Changing a nanobody against a DUF3081 protein

The target is a DUF3081 domain-containing protein from Gammaproteobacteria: MALHKYLSIFNRVIEHGERRNDKYHSHGLTAWHDFEGYTCFIGYRELTMTIYFHNKYTYDTPDRQTLTEFETLIDQLTNDKAFHG

The binder starts as this nanobody: QVQLVESGGGLVQAGGSLRLSCAASGNLYFIHAVGWYRQTPGSQRELVATIFAIGNRFAGNTNYVDSVKGRFTISGDNAKNTVYLQMSSLKPEDTAVYYCNLKQFSEGGLYIEAYWGQGTQVTVSS

The predicted pose of the binder on its target:
Amino acid sequence: MALHKYLSIFNRVIEHGERRNDKYHSHGLTAWHDFEGYTCFIGYRELTMTIYFHNKYTYDTPDRQTLTEFETLIDQLTNDKAFHG
Amino acid sequence: QVQLVESGGGLVQAGGSLRLSCAASGNLYFIHAVGWYRQTPGSQRELVATIFAIGNRFAGNTNYVDSVKGRFTISGDNAKNTVYLQMSSLKPEDTAVYYCNLKQFSEGGLYIEAYWGQGTQVTVSS
């Protein structure tokens, strides 16, 4: 799974999402960043995807179903012209 | 390739003001954040302030370290791709080389990349 779709969606949620307490919310996703800008985060329910400097990432999820839903949503939004456009 | 050119440093008396500028040029794709850092000899480079971009405009969060809150203001001019650090109520402990750092998403959005300027000296005399 290519990292570029996650960063593209991150940027879109930041750009068009509802800002609450320094986090941005759109389409069931939450986007935020650290104090310095080295780390970006995408949240979906209890799952947090952490994108590090130099093309590294991790994510934390309590179960497989949440991960599957997240990946499905990412794929749907990646191909959604209205979301990007 | 991105180039950052800092300017506006110099010698100033305590209580004075300076405005630093960081002009960015080159292959700018999706700017994420621009930060000011400072360094004294024998110490690690430390963060001073960060401004975040939304849609390549400097309209996102601004963050300051505690030692400069209320005295320094970070801002940007999107037409010039330039970020400023307005420094007021300067103290001798603000003496340092100030560096600009730009973080952007790479072409194609694959990763975050960072660039540093050459630095500009700020000297605050007592």

The target site includes a helix running through L7, N11 and E15, strand residues R19, Y24 and H33, a loop from D34 to Y38, and F53 in another loop. Numbering is sequential along each chain and follows no antibody scheme. All structures and effects on binding here are computed predictions, not measurements. Each variant is compared with the parent sequence, the best design up to that point.

1. What does I54->F/F105->M do to the binder? It gives a predicted loss. In the parent sequence, CDR2 residue I54 lies against target I14, E15 and Y24, while CDR3 residue F105 covers target L7, F10, N11 and C40. The variant cannot be placed reliably, and neither change can be blamed alone. Both are dropped.

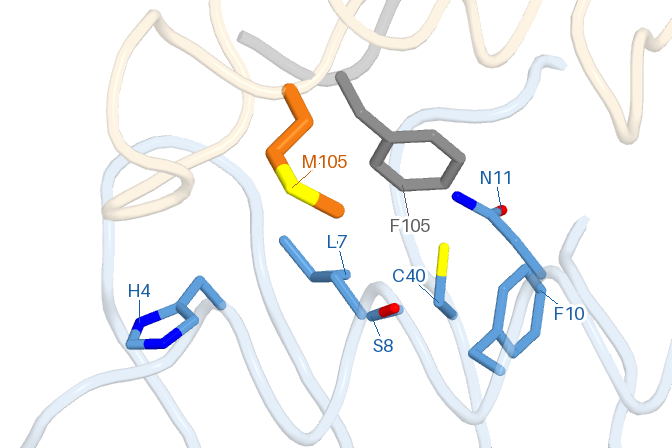
F105->M near target L7, F10, N11 and C40, with the old side chain gray, the new one orange and target residues blue. Only one of the repeated predictions is pictured each time, with dashes for its possible hydrogen bonds; the discussion ignores those that don't recur across predictions.

2. How does F105->I fare alone? This variant is expected to be a stronger binder and becomes the parent sequence. The smaller, branched side chain keeps only target N11, which binder F30 now also touches, while binder H32 loses target C40. Isoleucine may let its neighbors settle against the helix, though the contacts do not clearly explain the gain.

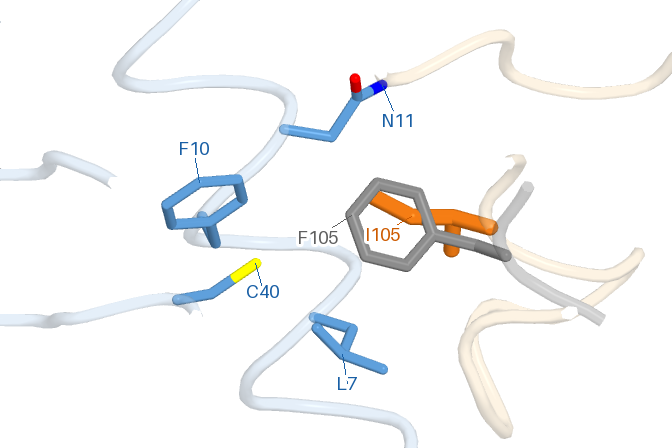
F105->I beside target L7, F10, N11 and C40.

3. What follows from F52->D in CDR2? A large loss is predicted, so F52 stays. Its ring rests on target H33, F35 and G37, and the variant has no dependable placement. Aspartate probably removes that packing and puts a charge where burial is costly.

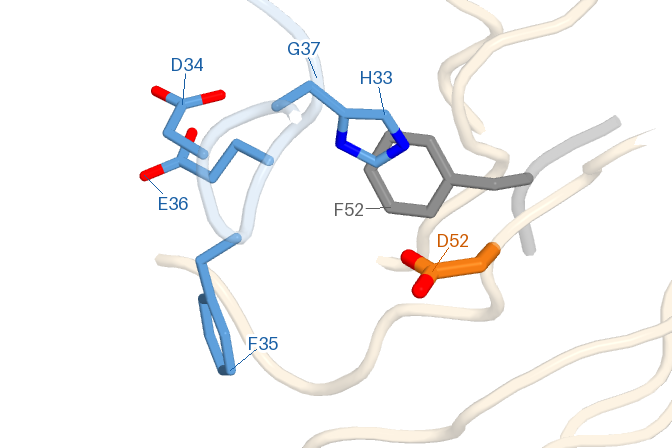
F52->D beside target H33, F35 and G37.

4. And F52->T? This too is a large predicted loss and is discarded. No reliable complex emerges to replace the ring's contacts. Threonine is uncharged, which suggests that charge was not aspartate's only problem.

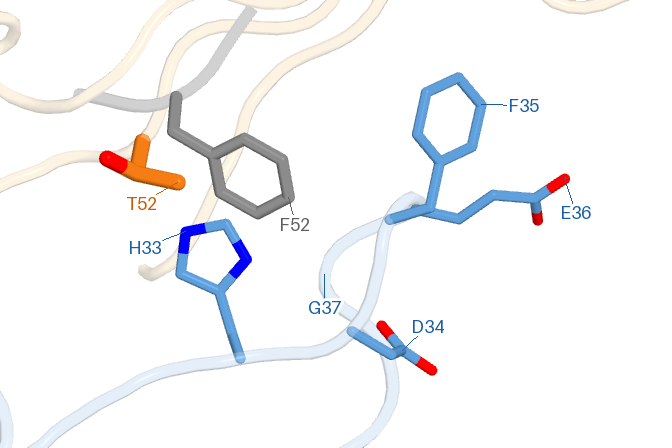
F52->T with target residues H33 through G37.

5. What is the effect of G109->L/L110->K in CDR3? The pair brings a predicted gain and is carried forward. Binder G109 only grazed the helix, whereas L109 packs against target S8. Position 110 gives up its packing on target H4, the lysine making little contact. Binder H32 regains target C40, and binder I105 leaves target N11. Leucine may be better placed at 109, but the two changes are not separated.

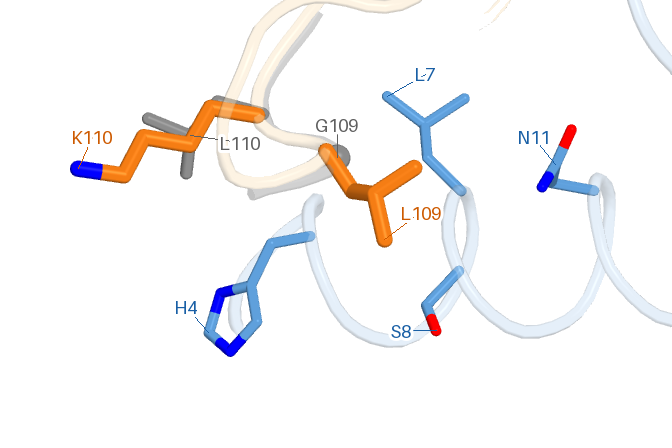
G109->L/L110->K near target H4, L7, S8 and N11.

6. How does F52->T behave in this new parent sequence? It is expected to be a much weaker binder and is set aside. Its placement is again uncertain, so the revised CDR3 apparently cannot make up for removing the ring from target H33, F35 and G37.

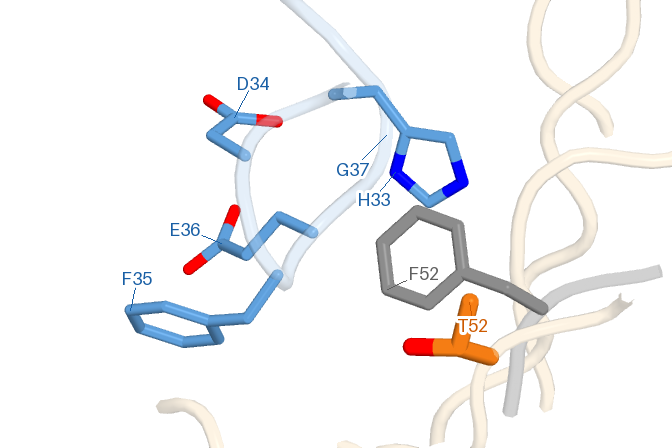
F52->T alongside target H33, F35 and G37.

7. What about F52->L? The result is a large predicted loss, with no trustworthy complex, and F52 remains. Leucine is hydrophobic but not flat, so the surface around target H33 and G37 seems to demand a particular shape as well as a nonpolar partner.

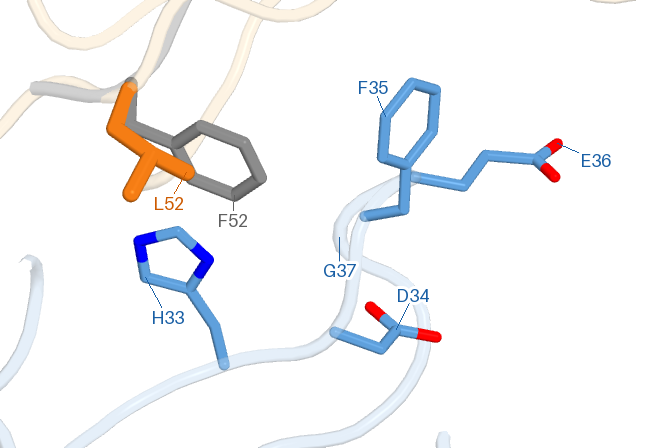
F52->L near target H33 through G37, with the variant laid onto the earlier design's pose.

8. Where does F52->G lead? It leads to a large predicted loss and is not kept. Glycine leaves no side chain to meet target H33, F35 and G37, and it may loosen CDR2. No convincing bound arrangement is found.

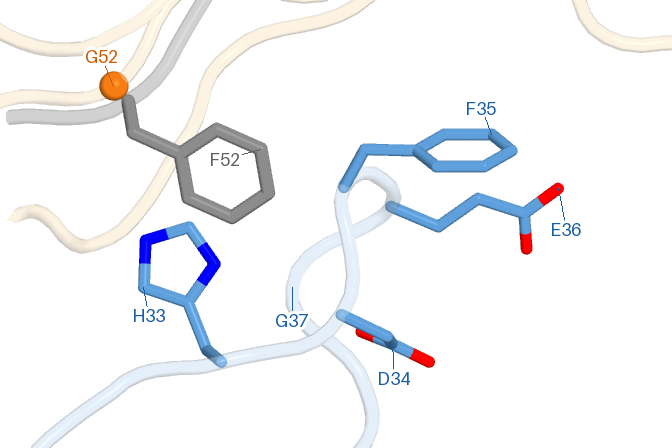
F52->G beside target H33 through G37.

9. What happens with K103->G in CDR3? A much weaker binder is expected, so K103 stays. The lysine lies along target G37 and Y38, whereas glycine holds no consistent contact and the nanobody sits differently. The long side chain may help fix the binder's orientation on this loop.

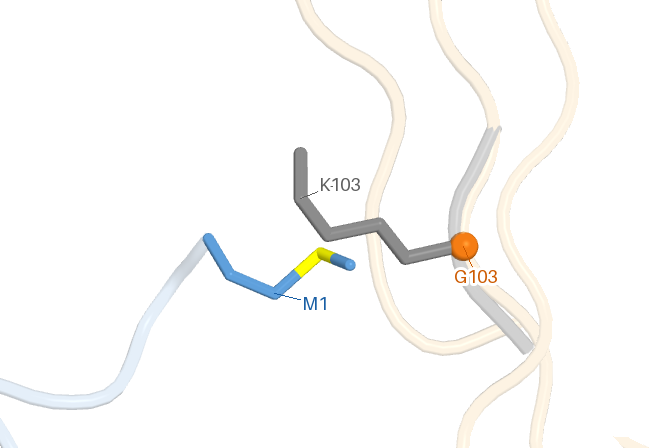
K103->G and target M1, with the old binder laid onto the new pose.

10. How does A59->E/I105->Y compare? Predicted binding is about unchanged, and the parent sequence stands. Binder position 59 hydrogen-bonds to target R19 through its backbone with either side chain. Binder I105 touches target L7 at this stage, and tyrosine adds target F10 and N11. However, binder H32 loses target F10 and C40, and binder I112 loses target L7, so the ring may simply take over its neighbors' packing.

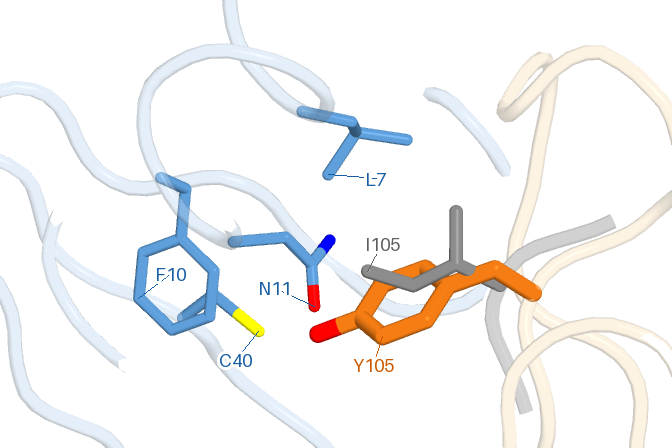
I105->Y near target L7, F10, N11 and C40.

11. What comes of A53->F/I54->N in CDR2? The predicted loss is large, and both changes are dropped. Binder A53 only brushes target I14, while binder I54 packs against target I14, E15 and Y24. Crowding at 53 or lost nonpolar surface at 54 could be responsible, but no reliable structure distinguishes them.

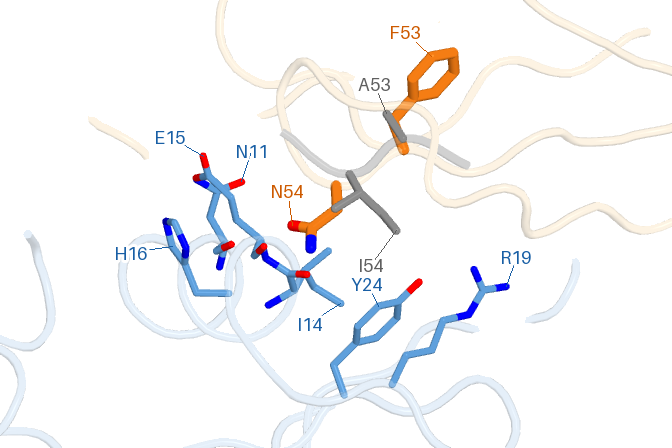
A53->F/I54->N near target I14, E15 and Y24, with the variant laid onto the earlier design's pose.

12. What does F52->K/K110->L yield? It yields a large predicted loss, with no settled placement, and is rejected. Binder K110 had little contact to lose, and leucine is the starting residue there. Given the single changes at 52, removing the ring from target H33, F35 and G37 is the likelier cause.

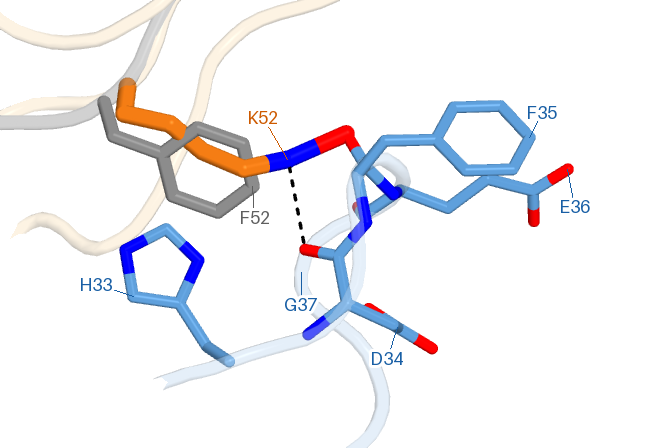
F52->K beside target H33, F35 and G37.

13. How does F52->V turn out? The variant is expected to be a far weaker binder and is not adopted. Valine is nonpolar but probably too short to span target H33 to G37 as the ring does, and its own contacts cannot be assigned with confidence.

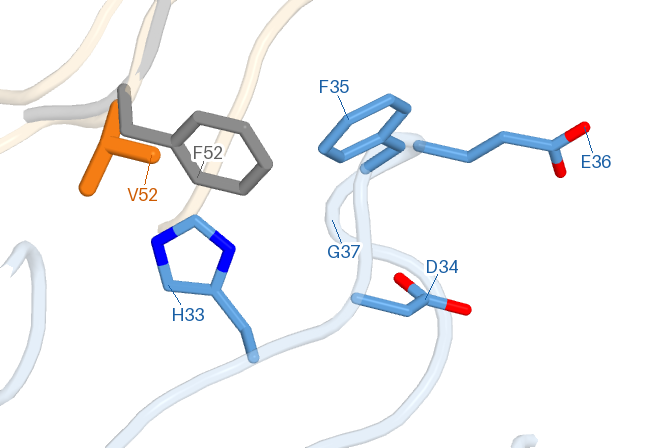
F52->V with target H33 through G37.

14. What does G55->N do in CDR2? It produces a predicted loss, so glycine stays. The asparagine packs against target E15, which glycine hardly reached, so the contacts do not explain the result. The loop may depend on glycine's backbone freedom.

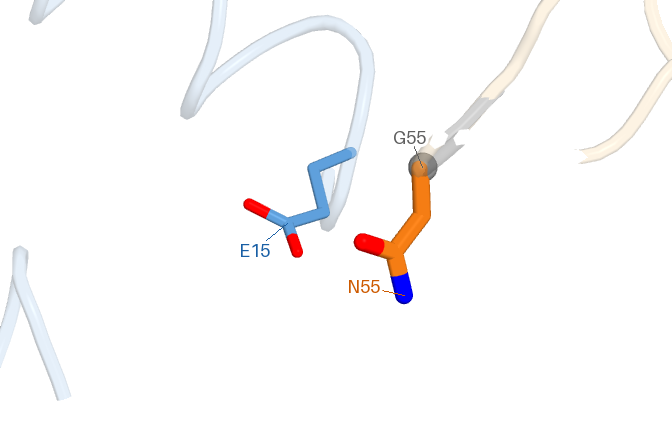
G55->N next to target E15.

15. What results from I112->V in CDR3? A gain is predicted, and the variant becomes the parent sequence. Valine keeps the packing on target L7 and F53 and adds a backbone hydrogen bond to target N55. Binder H32 and K103 reach target F53 as binder A114 leaves it, and the backbone of binder G108 bonds to target H4. Trimming one carbon may let CDR3 sit closer.

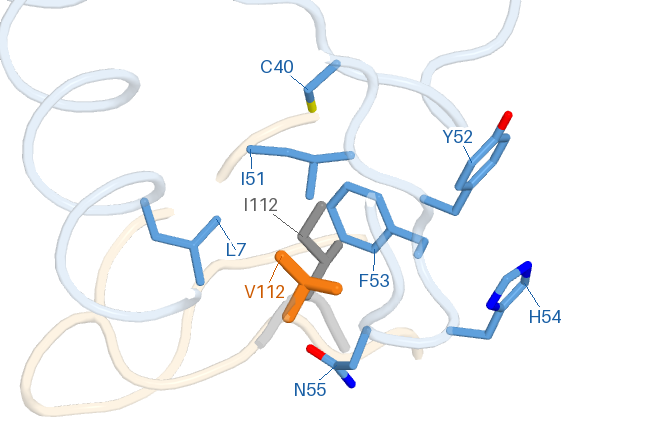
I112->V among target L7, C40, F53 and N55.

16. With V112 in place, how does F52->L fare? It is a large predicted loss and is discarded. Binder F52 now packs only against target H33 and G37, yet leucine still gives no dependable complex. A short list of neighbors need not mean a residue is dispensable.

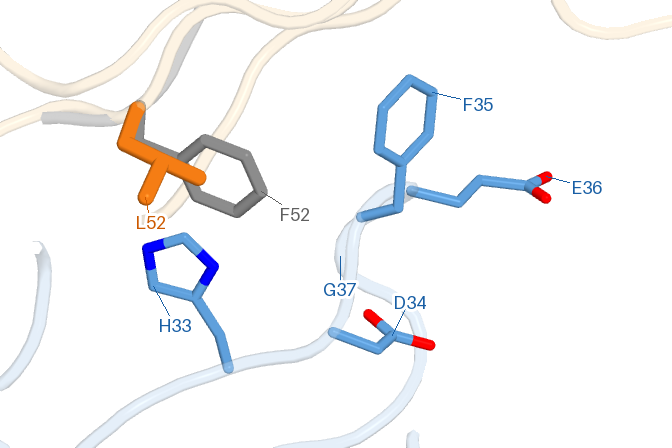
F52->L near target H33 through G37, with the variant superposed on the earlier design's pose.

17. And what of F52->Y? A much weaker binder is expected, and F52 is retained. Tyrosine keeps the ring, but the variant cannot be positioned reliably. Its hydroxyl may lack room or a bonding partner near target H33 and G37, so an aromatic ring alone appears insufficient.

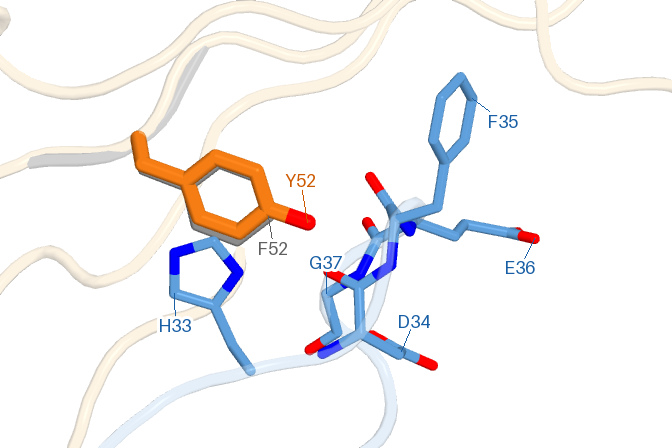
F52->Y near target H33 through G37, with the variant laid onto the earlier design's pose.

18. What is the outcome of A53->V/I54->Q? The pair gives a large predicted loss and is dropped. Binder position 53 still only skims target I14, and Q54 keeps target Y24 but loses E15. Binder H32 and K103 leave target F53, and binder Y37 stops packing on target E36. New contacts form, from binder F52 and K103 to target E36 and from binder N61 to the backbone of target D22, but apparently do not compensate. Either change could cause this rearrangement.

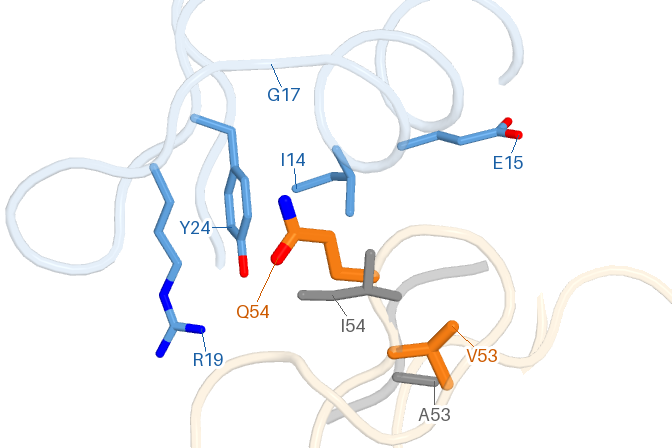
A53->V/I54->Q near target I14, E15, R19 and Y24.

19. How does K103->L/G108->L perform? It is expected to be a weaker binder, so the parent sequence stands. Binder L103 keeps target G37 and Y38, but both it and binder H32 lose target F53. The binder backbone at 108 and 109 no longer bonds to target H4, nor binder Y37 to target E36. These losses seem to outweigh new contacts from binder T50, I54 and N101 to target F35, I14 and Y38, respectively. Neither change is isolated.

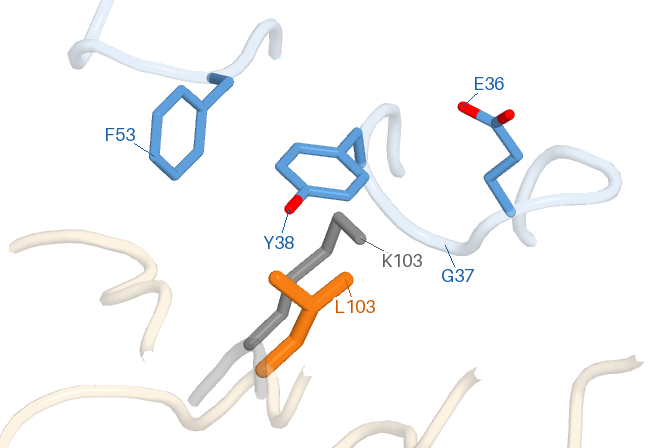
K103->L beside target E36, G37, Y38 and F53.

The best design carries F105->I/G109->L/L110->K/I112->V and is expected to be a far stronger binder than the start: QVQLVESGGGLVQAGGSLRLSCAASGNLYFIHAVGWYRQTPGSQRELVATIFAIGNRFAGNTNYVDSVKGRFTISGDNAKNTVYLQMSSLKPEDTAVYYCNLKQISEGLKYVEAYWGQGTQVTVSS

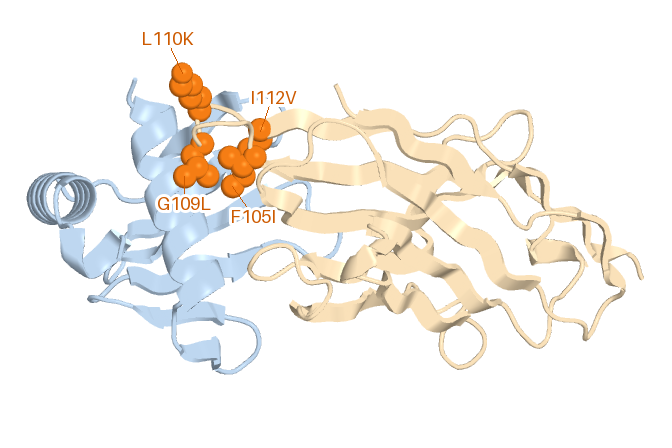
The final complex, with the target pale blue, the binder pale orange and side chains that differ from the start as orange spheres.

The predictions favor phenylalanine at binder position 52 most clearly, set against target H33 and G37; every replacement tried there, even tyrosine, is a large predicted loss. They also favor the long lysine at 103 across target G37, Y38 and F53 and, on the evidence of paired changes, small A53 beside hydrophobic I54. Binder H32, Y37, L47, N61 and N63 supply further modelled packing and hydrogen bonds but are never varied.

Along the target helix and F53, the predictions favor aliphatic side chains in CDR3: I105, V112, and L109 together with K110, with backbone hydrogen bonds to target H4 and N55. They argue against stripping the side chain from binder 103, replacing binder G55 with asparagine, or pairing a larger 53 with a polar 54. Extra contact alone does not ensure a predicted gain, and a smaller side chain can be favored, perhaps because its neighbors then fit better.